# Substitutions in a nanobody against a calcium-binding protein

The target is a calcium-binding protein from Gammaproteobacteria incertae sedis, possibly a single domain of it.

Target sequence: MAAKFTAKYLDKLIEAATTDAYIESEQVSGFFSLIEDNLVVPFKTRVLGQLVTVTGIDITESDQIVAICTFGKTAQAIPVLDLPMSAPFPEGAEWVAAYRRWCGS

Starting nanobody, numbered sequentially rather than by an antibody scheme: QVQLQESGGGLVQAGGSLRLSCAASGNTSGINSVGWYRQAPGKEREFVAGILFGVINYADSVKGRFTISRDNAKNTVYLQMNSLKPEDTAVYYCAALDSVRSAFYWGQGTQVTVSS

All structures and binding effects described here were computed, and experiments would be needed to confirm them.

## L97E

L97E was predicted to weaken binding to the target severely. In the starting design, Leu97 of the binder's CDR3 loop rested against target Gln76 and Ile78. With glutamate there, the binder could not be placed reliably on the target. Burying a carboxylate beside an isoleucine means stripping away its water with little in return, which probably explains the loss.

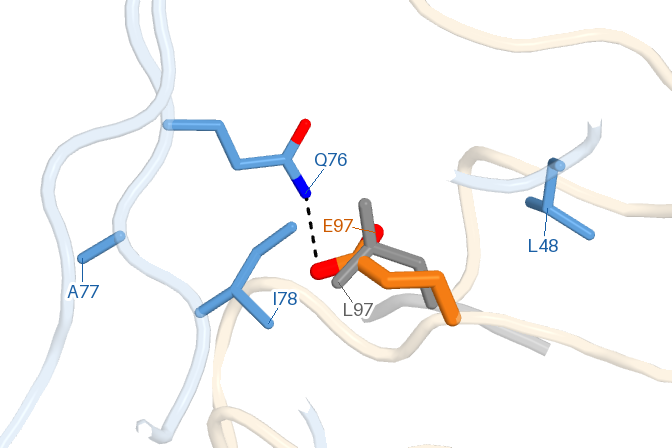
L97E near target Leu48, Gln76, Ala77 and Ile78, with the old side chain in gray, the new one in orange and target residues in blue. Here and below, any dashes link polar atoms that lie close in one sampled model; the discussion ignores those that don't recur across predictions.

## S102D

The sequence containing S102D bound with roughly unchanged tightness in the model. Like the serine, Asp102 in CDR3 touched target Ala77, and it added a hydrogen bond to target Gln76. However, binder Ser99 lost its backbone hydrogen bond to that same glutamine, and binder Leu97 lost contact with target Ile78. Gain and losses apparently cancelled, and the starting design remained the current lead.

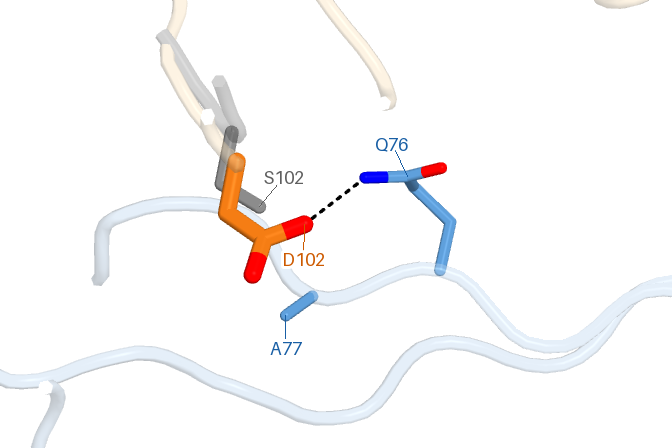
S102D beside target Gln76 and Ala77.

## I51L and A95T

The binder bearing I51L and A95T was predicted to engage the target less tightly than the current lead. Positions 51 in CDR2 and 95 in CDR3 only grazed target Leu48, before and after. The visible change lay in the binder's framework, where Tyr37 lost its hydrogen bond to the backbone of target Leu48. Either substitution could have caused this indirectly, and neither was kept.

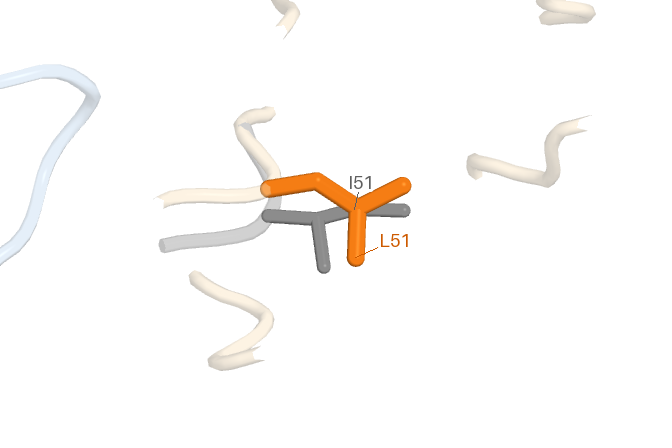
I51L, with no target residue close enough to be drawn.

## V34M, F53I and S102P

In the prediction, V34M, F53I and S102P together seemed to help, and this variant became the current lead. Where Ser102 had touched only target Ala77, proline also lay against Val66 and Pro79 and made a backbone hydrogen bond to Gln64. Its rigid, nonpolar ring plausibly suited that patch.

In CDR2, Ile53 kept the phenylalanine's contact with target Gln76 but exchanged Thr74 for Phe71. Position 34 in CDR1 stayed at the fringe of target Leu48. Binder Asn32 gained a hydrogen bond to target Gln76, while binder Ser99 lost its own. Proline made the most visible gains, but the credit belongs to the set.

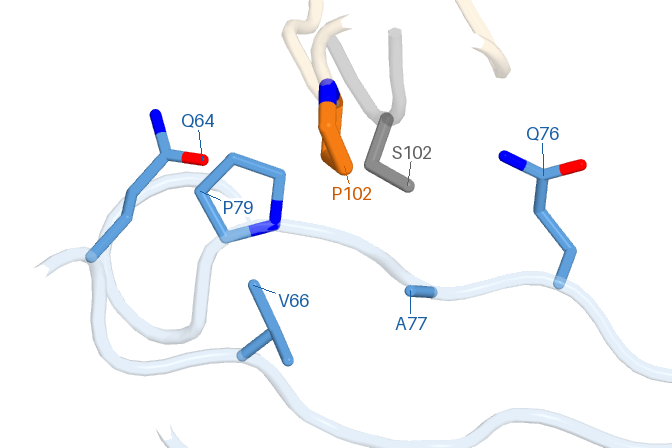
S102P among target Gln64, Val66, Gln76, Ala77 and Pro79.

## F104M

Compared with the current lead, the binder carrying F104M showed essentially no change in predicted affinity. Phe104 in CDR3 had touched target Leu48 and Asp82. Methionine gave up Leu48 but stayed against Asp82 and formed a backbone hydrogen bond to it. That bond may have offset the lost nonpolar contact. The lead kept phenylalanine.

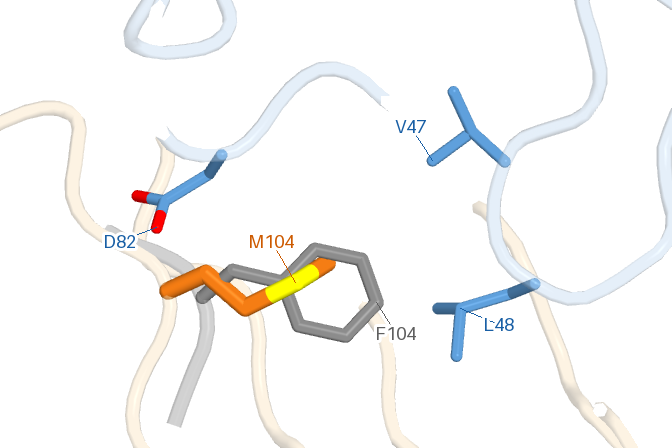
F104M near target Val47, Leu48 and Asp82.

## G35L, L52H and F104Y

Introducing G35L, L52H and F104Y sharply decreased predicted affinity, leaving no dependable model of the complex. Binder Leu52 had nestled among target Val47, Leu48, Gln50 and Phe71, a largely hydrophobic site that may disfavor the more polar histidine. Leucine also added bulk at CDR1 position 35, where glycine had skirted target Leu48, and tyrosine added a hydroxyl to the ring beside Leu48 and Asp82. Any of these could have been responsible, and all were dropped.

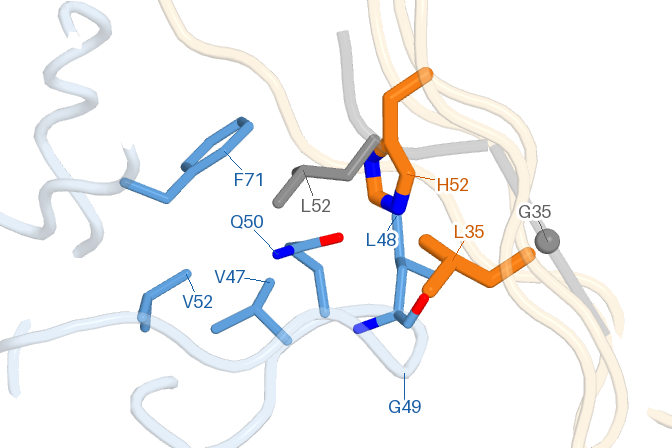
L52H and G35L, laid onto the earlier design's pose, near target Val47, Leu48, Gly49, Gln50, Val52 and Phe71.

## D98Q

D98Q left predicted binding about the same and was not carried forward. Both aspartate and glutamine at this CDR3 position had only marginal contact with target Gln76, so the charge seemed to matter little. Nearby, binder Ser99 regained its backbone hydrogen bond to Gln76, while binder Pro102 lost contact with target Val66 and Pro79.

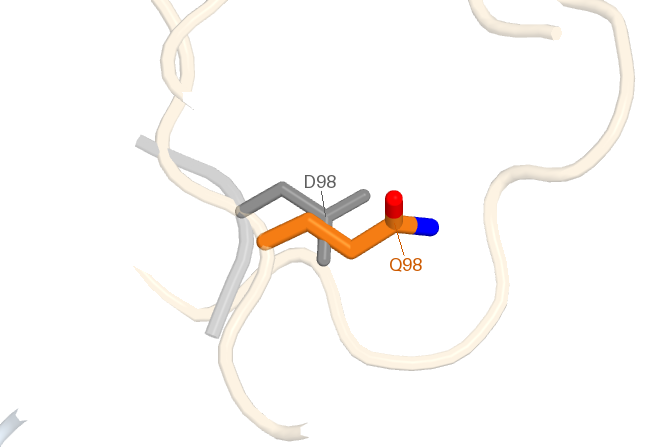
D98Q, with no target residue near enough to appear.

## I51P, S99N and P102I

The sequence containing I51P, S99N and P102I was computed to bind far more loosely and was set aside. Ile102 retained target Ala77 and Pro79 but lacked the proline's contact with Val66 and its backbone hydrogen bond to Gln64. Asn99 made closer contact with target Gln76 than serine had.

Position 51 remained peripheral to target Leu48, yet binder Asn57 lost its hydrogen bond to target Gln50. Proline has no backbone NH to donate and may have distorted the strand leading into CDR2, although its effect was not isolated.

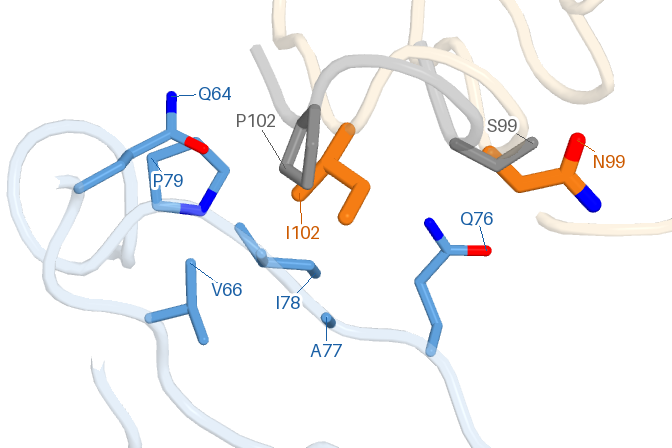
P102I and S99N near target Gln64, Val66, Gln76, Ala77, Ile78 and Pro79.

## A95R

The binder bearing A95R was predicted to engage the target more tightly than the current lead, and replaced it. Alanine had scarcely reached target Leu48, whereas the long, positively charged arginine formed a salt bridge with target Asp82. Binder Phe104 picked up the contact with target Ile78 that binder Leu97 lost, and binder Ser99 recovered its backbone hydrogen bond to target Gln76. Because this substitution came alone, the gain can be assigned to it, most likely through the new charge pair.

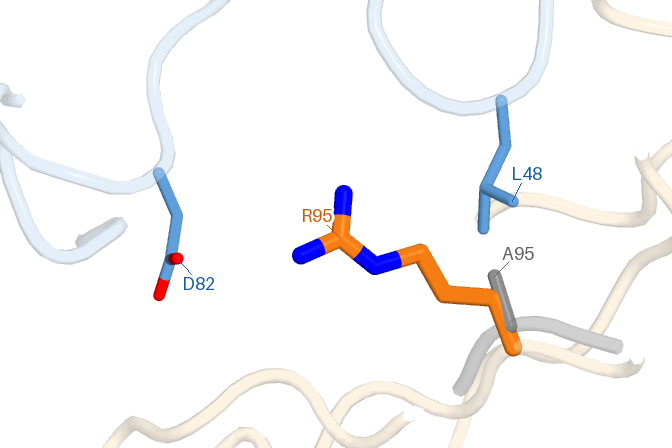
A95R with target Leu48 and Asp82.

## F104N

The F104N change seemed to hurt predicted binding badly and was rejected. By now, binder Phe104 covered target Val47, Leu48, Ile78 and Asp82. The smaller, polar asparagine hydrogen-bonded to Asp82 but abandoned the hydrophobic residues. Binder Arg95 traded its salt bridge for a hydrogen bond to the Asp82 backbone, binder Leu52 lost target Val47, and binder Leu97 shifted from target Gln76 to Leu48.

Methionine had been tolerated here before Arg95 arrived. Taken together, the results suggest that this position needed a large nonpolar side chain, perhaps partly to support the salt bridge.

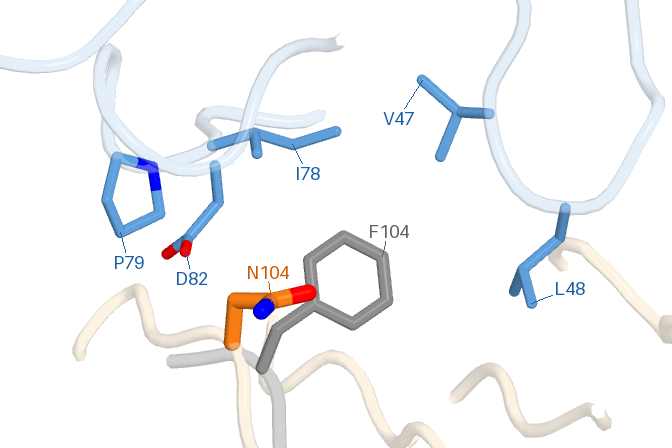
F104N near target Val47, Leu48, Ile78, Pro79 and Asp82.

## S33G, P102F and F104L

Relative to the current lead, the binder carrying S33G, P102F and F104L showed a large loss of predicted affinity and was discarded. Phe102 touched only target Ala77, giving up Val66, Pro79 and the hydrogen bond to Gln64. Leu104 kept target Asp82 but lost Val47, Leu48 and Ile78. Position 33 in CDR1 remained marginal, and binder Arg95 gained contact with target Leu48 as binder Tyr37 lost it. Both CDR3 replacements were hydrophobic, so shape probably mattered too, though the blame cannot be apportioned.

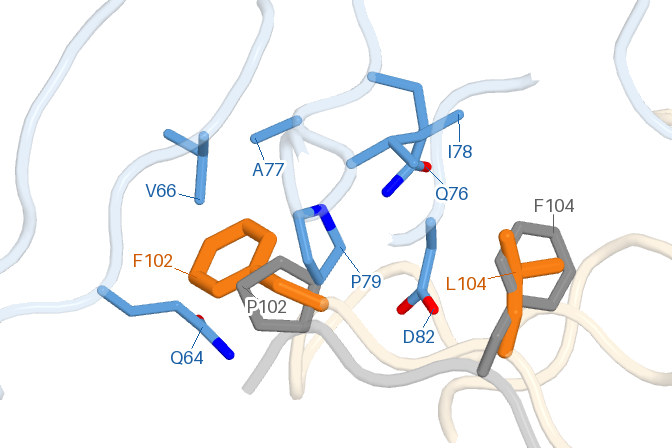
P102F and F104L near target Gln64, Val66, Gln76, Ala77, Ile78, Pro79 and Asp82.

## V55T and R101T

Introducing V55T and R101T left predicted affinity nearly unchanged, so the current lead stood. Position 55 in CDR2 only brushed target Gln50 and Phe71, and position 101 in CDR3 only brushed target Gln64, with either side chain. Such edge positions presumably stayed exposed to water, where adding a hydroxyl or removing a charge costs little.

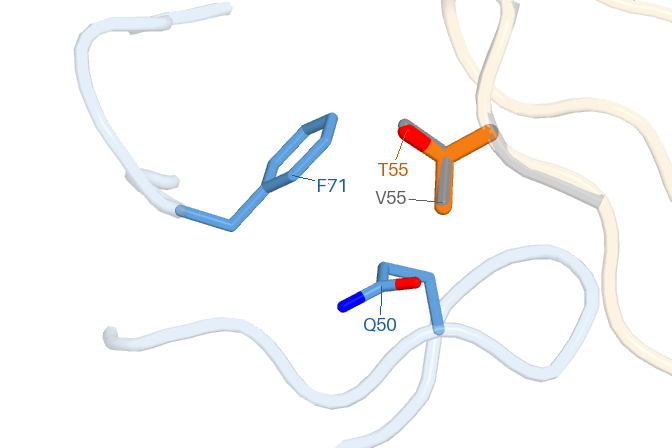
V55T beside target Gln50 and Phe71.

## L52S, I53R and L97V

L52S, I53R and L97V together greatly weakened predicted binding, and no trustworthy pose emerged. Serine removed most of the side chain that had met target Val47, Leu48, Gln50 and Phe71. Arginine put a charge where isoleucine had lain against target Phe71, Thr74 and Gln76, and valine shortened the side chain facing target Gln76. The combined loss of nonpolar surface is a reasonable explanation. None was retained.

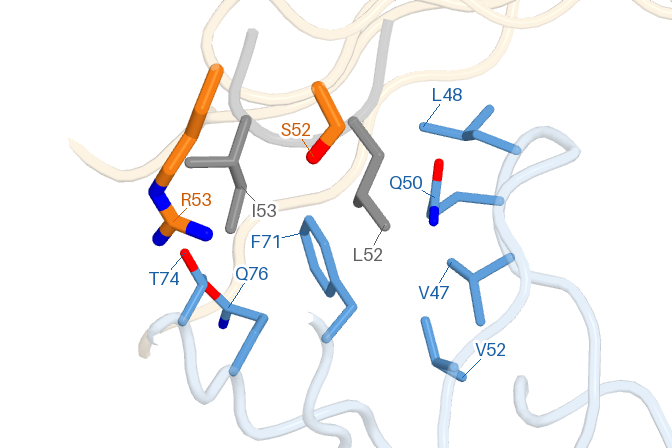
I53R and L52S, laid onto the earlier design's pose, near target Val47, Leu48, Gln50, Val52, Phe71, Thr74 and Gln76.

## G30S and L52F

The sequence containing G30S and L52F bound more tightly in the model and became the current lead. Binder Phe52 kept the leucine's contacts with target Val47, Leu48, Gln50 and Phe71 and extended to Gln76, while binder Leu97 regained target Ile78. Position 30 in CDR1 made no consistent contact as either glycine or serine. Fuller filling of the site by the aromatic ring is the likelier explanation, but an indirect contribution from Ser30 cannot be excluded.

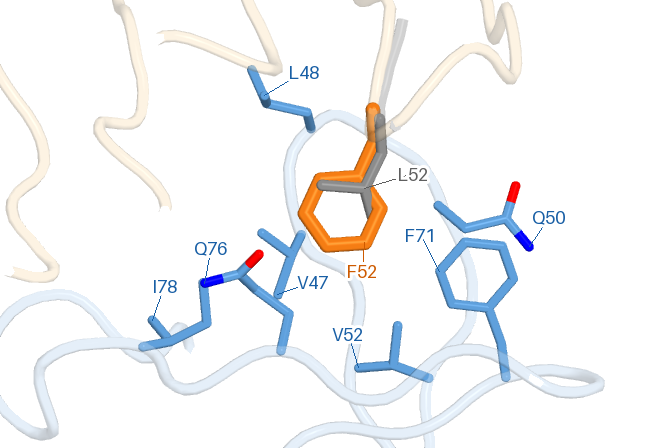
L52F among target Val47, Leu48, Gln50, Val52, Phe71, Gln76 and Ile78.

## L97F

The binder bearing L97F was predicted to engage the target about as tightly as the current lead, which kept its leucine. Phenylalanine met the same target residues, Gln76 and Ile78. Binder Phe52 shifted from target Gln76 to Ile78, binder Asn32 lost its hydrogen bond to Gln76, and binder Val55 lost target Phe71. Unlike glutamate, a larger hydrophobic residue was tolerated, apparently by rearranging its neighbors without net benefit.

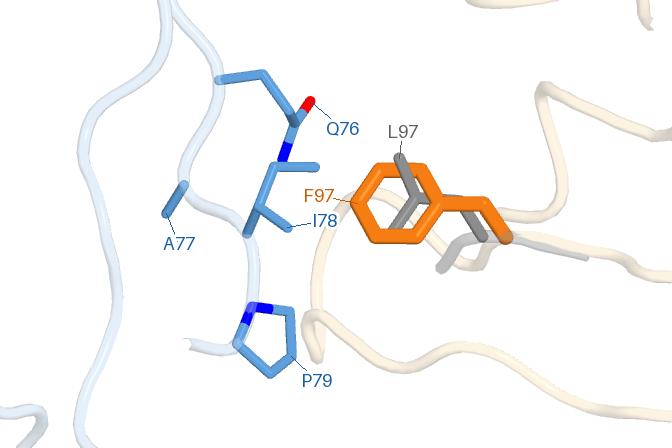
L97F near target Gln76, Ala77, Ile78 and Pro79.

## F52L and R95A

The F52L and R95A reversions seemed to hurt predicted binding and were not adopted. Ala95 had no lasting target contact, so the salt bridge to target Asp82 disappeared, and Leu52 no longer reached target Gln76. Binder Val55 and Leu97 lost target Phe71 and Ile78, respectively, although binder Tyr37 recovered its hydrogen bond to the target's Leu48 backbone. This agreed with the earlier gains without separating the two positions' contributions.

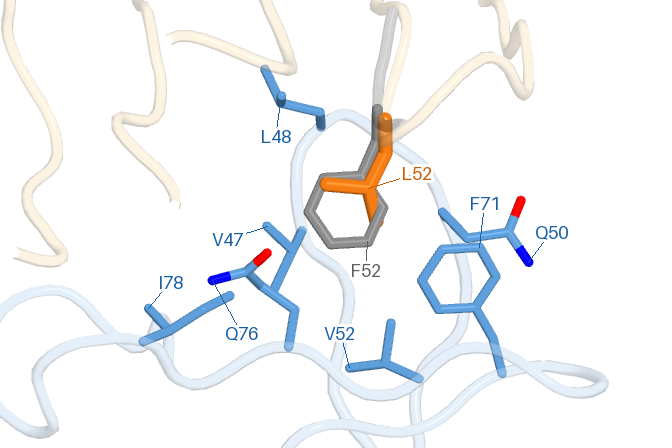
F52L near target Val47, Leu48, Gln50, Val52, Phe71, Gln76 and Ile78.

## The final design

The best design carried G30S, V34M, L52F, F53I, A95R and S102P. It was predicted to bind far better than the starting nanobody, with a confidently modelled interface.

Final sequence: QVQLQESGGGLVQAGGSLRLSCAASGNTSSINSMGWYRQAPGKEREFVAGIFIGVINYADSVKGRFTISRDNAKNTVYLQMNSLKPEDTAVYYCRALDSVRPAFYWGQGTQVTVSS

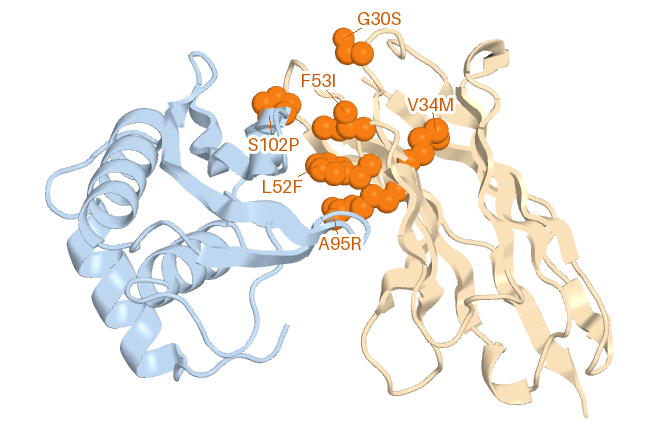
The final complex, with the target in pale blue, the binder in pale orange and side chains that differ from the start as orange spheres.

## What this target wants from a binder

The predictions favor broad nonpolar coverage of target Val47, Leu48, Phe71 and Ile78. Binder positions 52 and 104 supplied much of it as phenylalanines, supported by Ile53, Val55, leucine or phenylalanine at 97, and framework Tyr37 and Phe47. They also favor arginine at binder position 95, paired with target Asp82, and appear to favor proline at 102, fitted against target Val66, Ala77 and Pro79 with a backbone hydrogen bond to Gln64. Hydrogen bonds from binder Asn32 and Ser99 to target Gln76, and from binder Asn57 to target Gln50, completed the interface.

The clearest things to avoid are a negative charge at binder position 97 and a small polar residue at 104. Polar residues at 52, arginine at 53, replacements for Ile51 and bulky replacements for Pro102 are also suspect, though they were tested only in combinations. Binder positions 55, 98 and 101 tolerated the substitutions tried, with no predicted gain.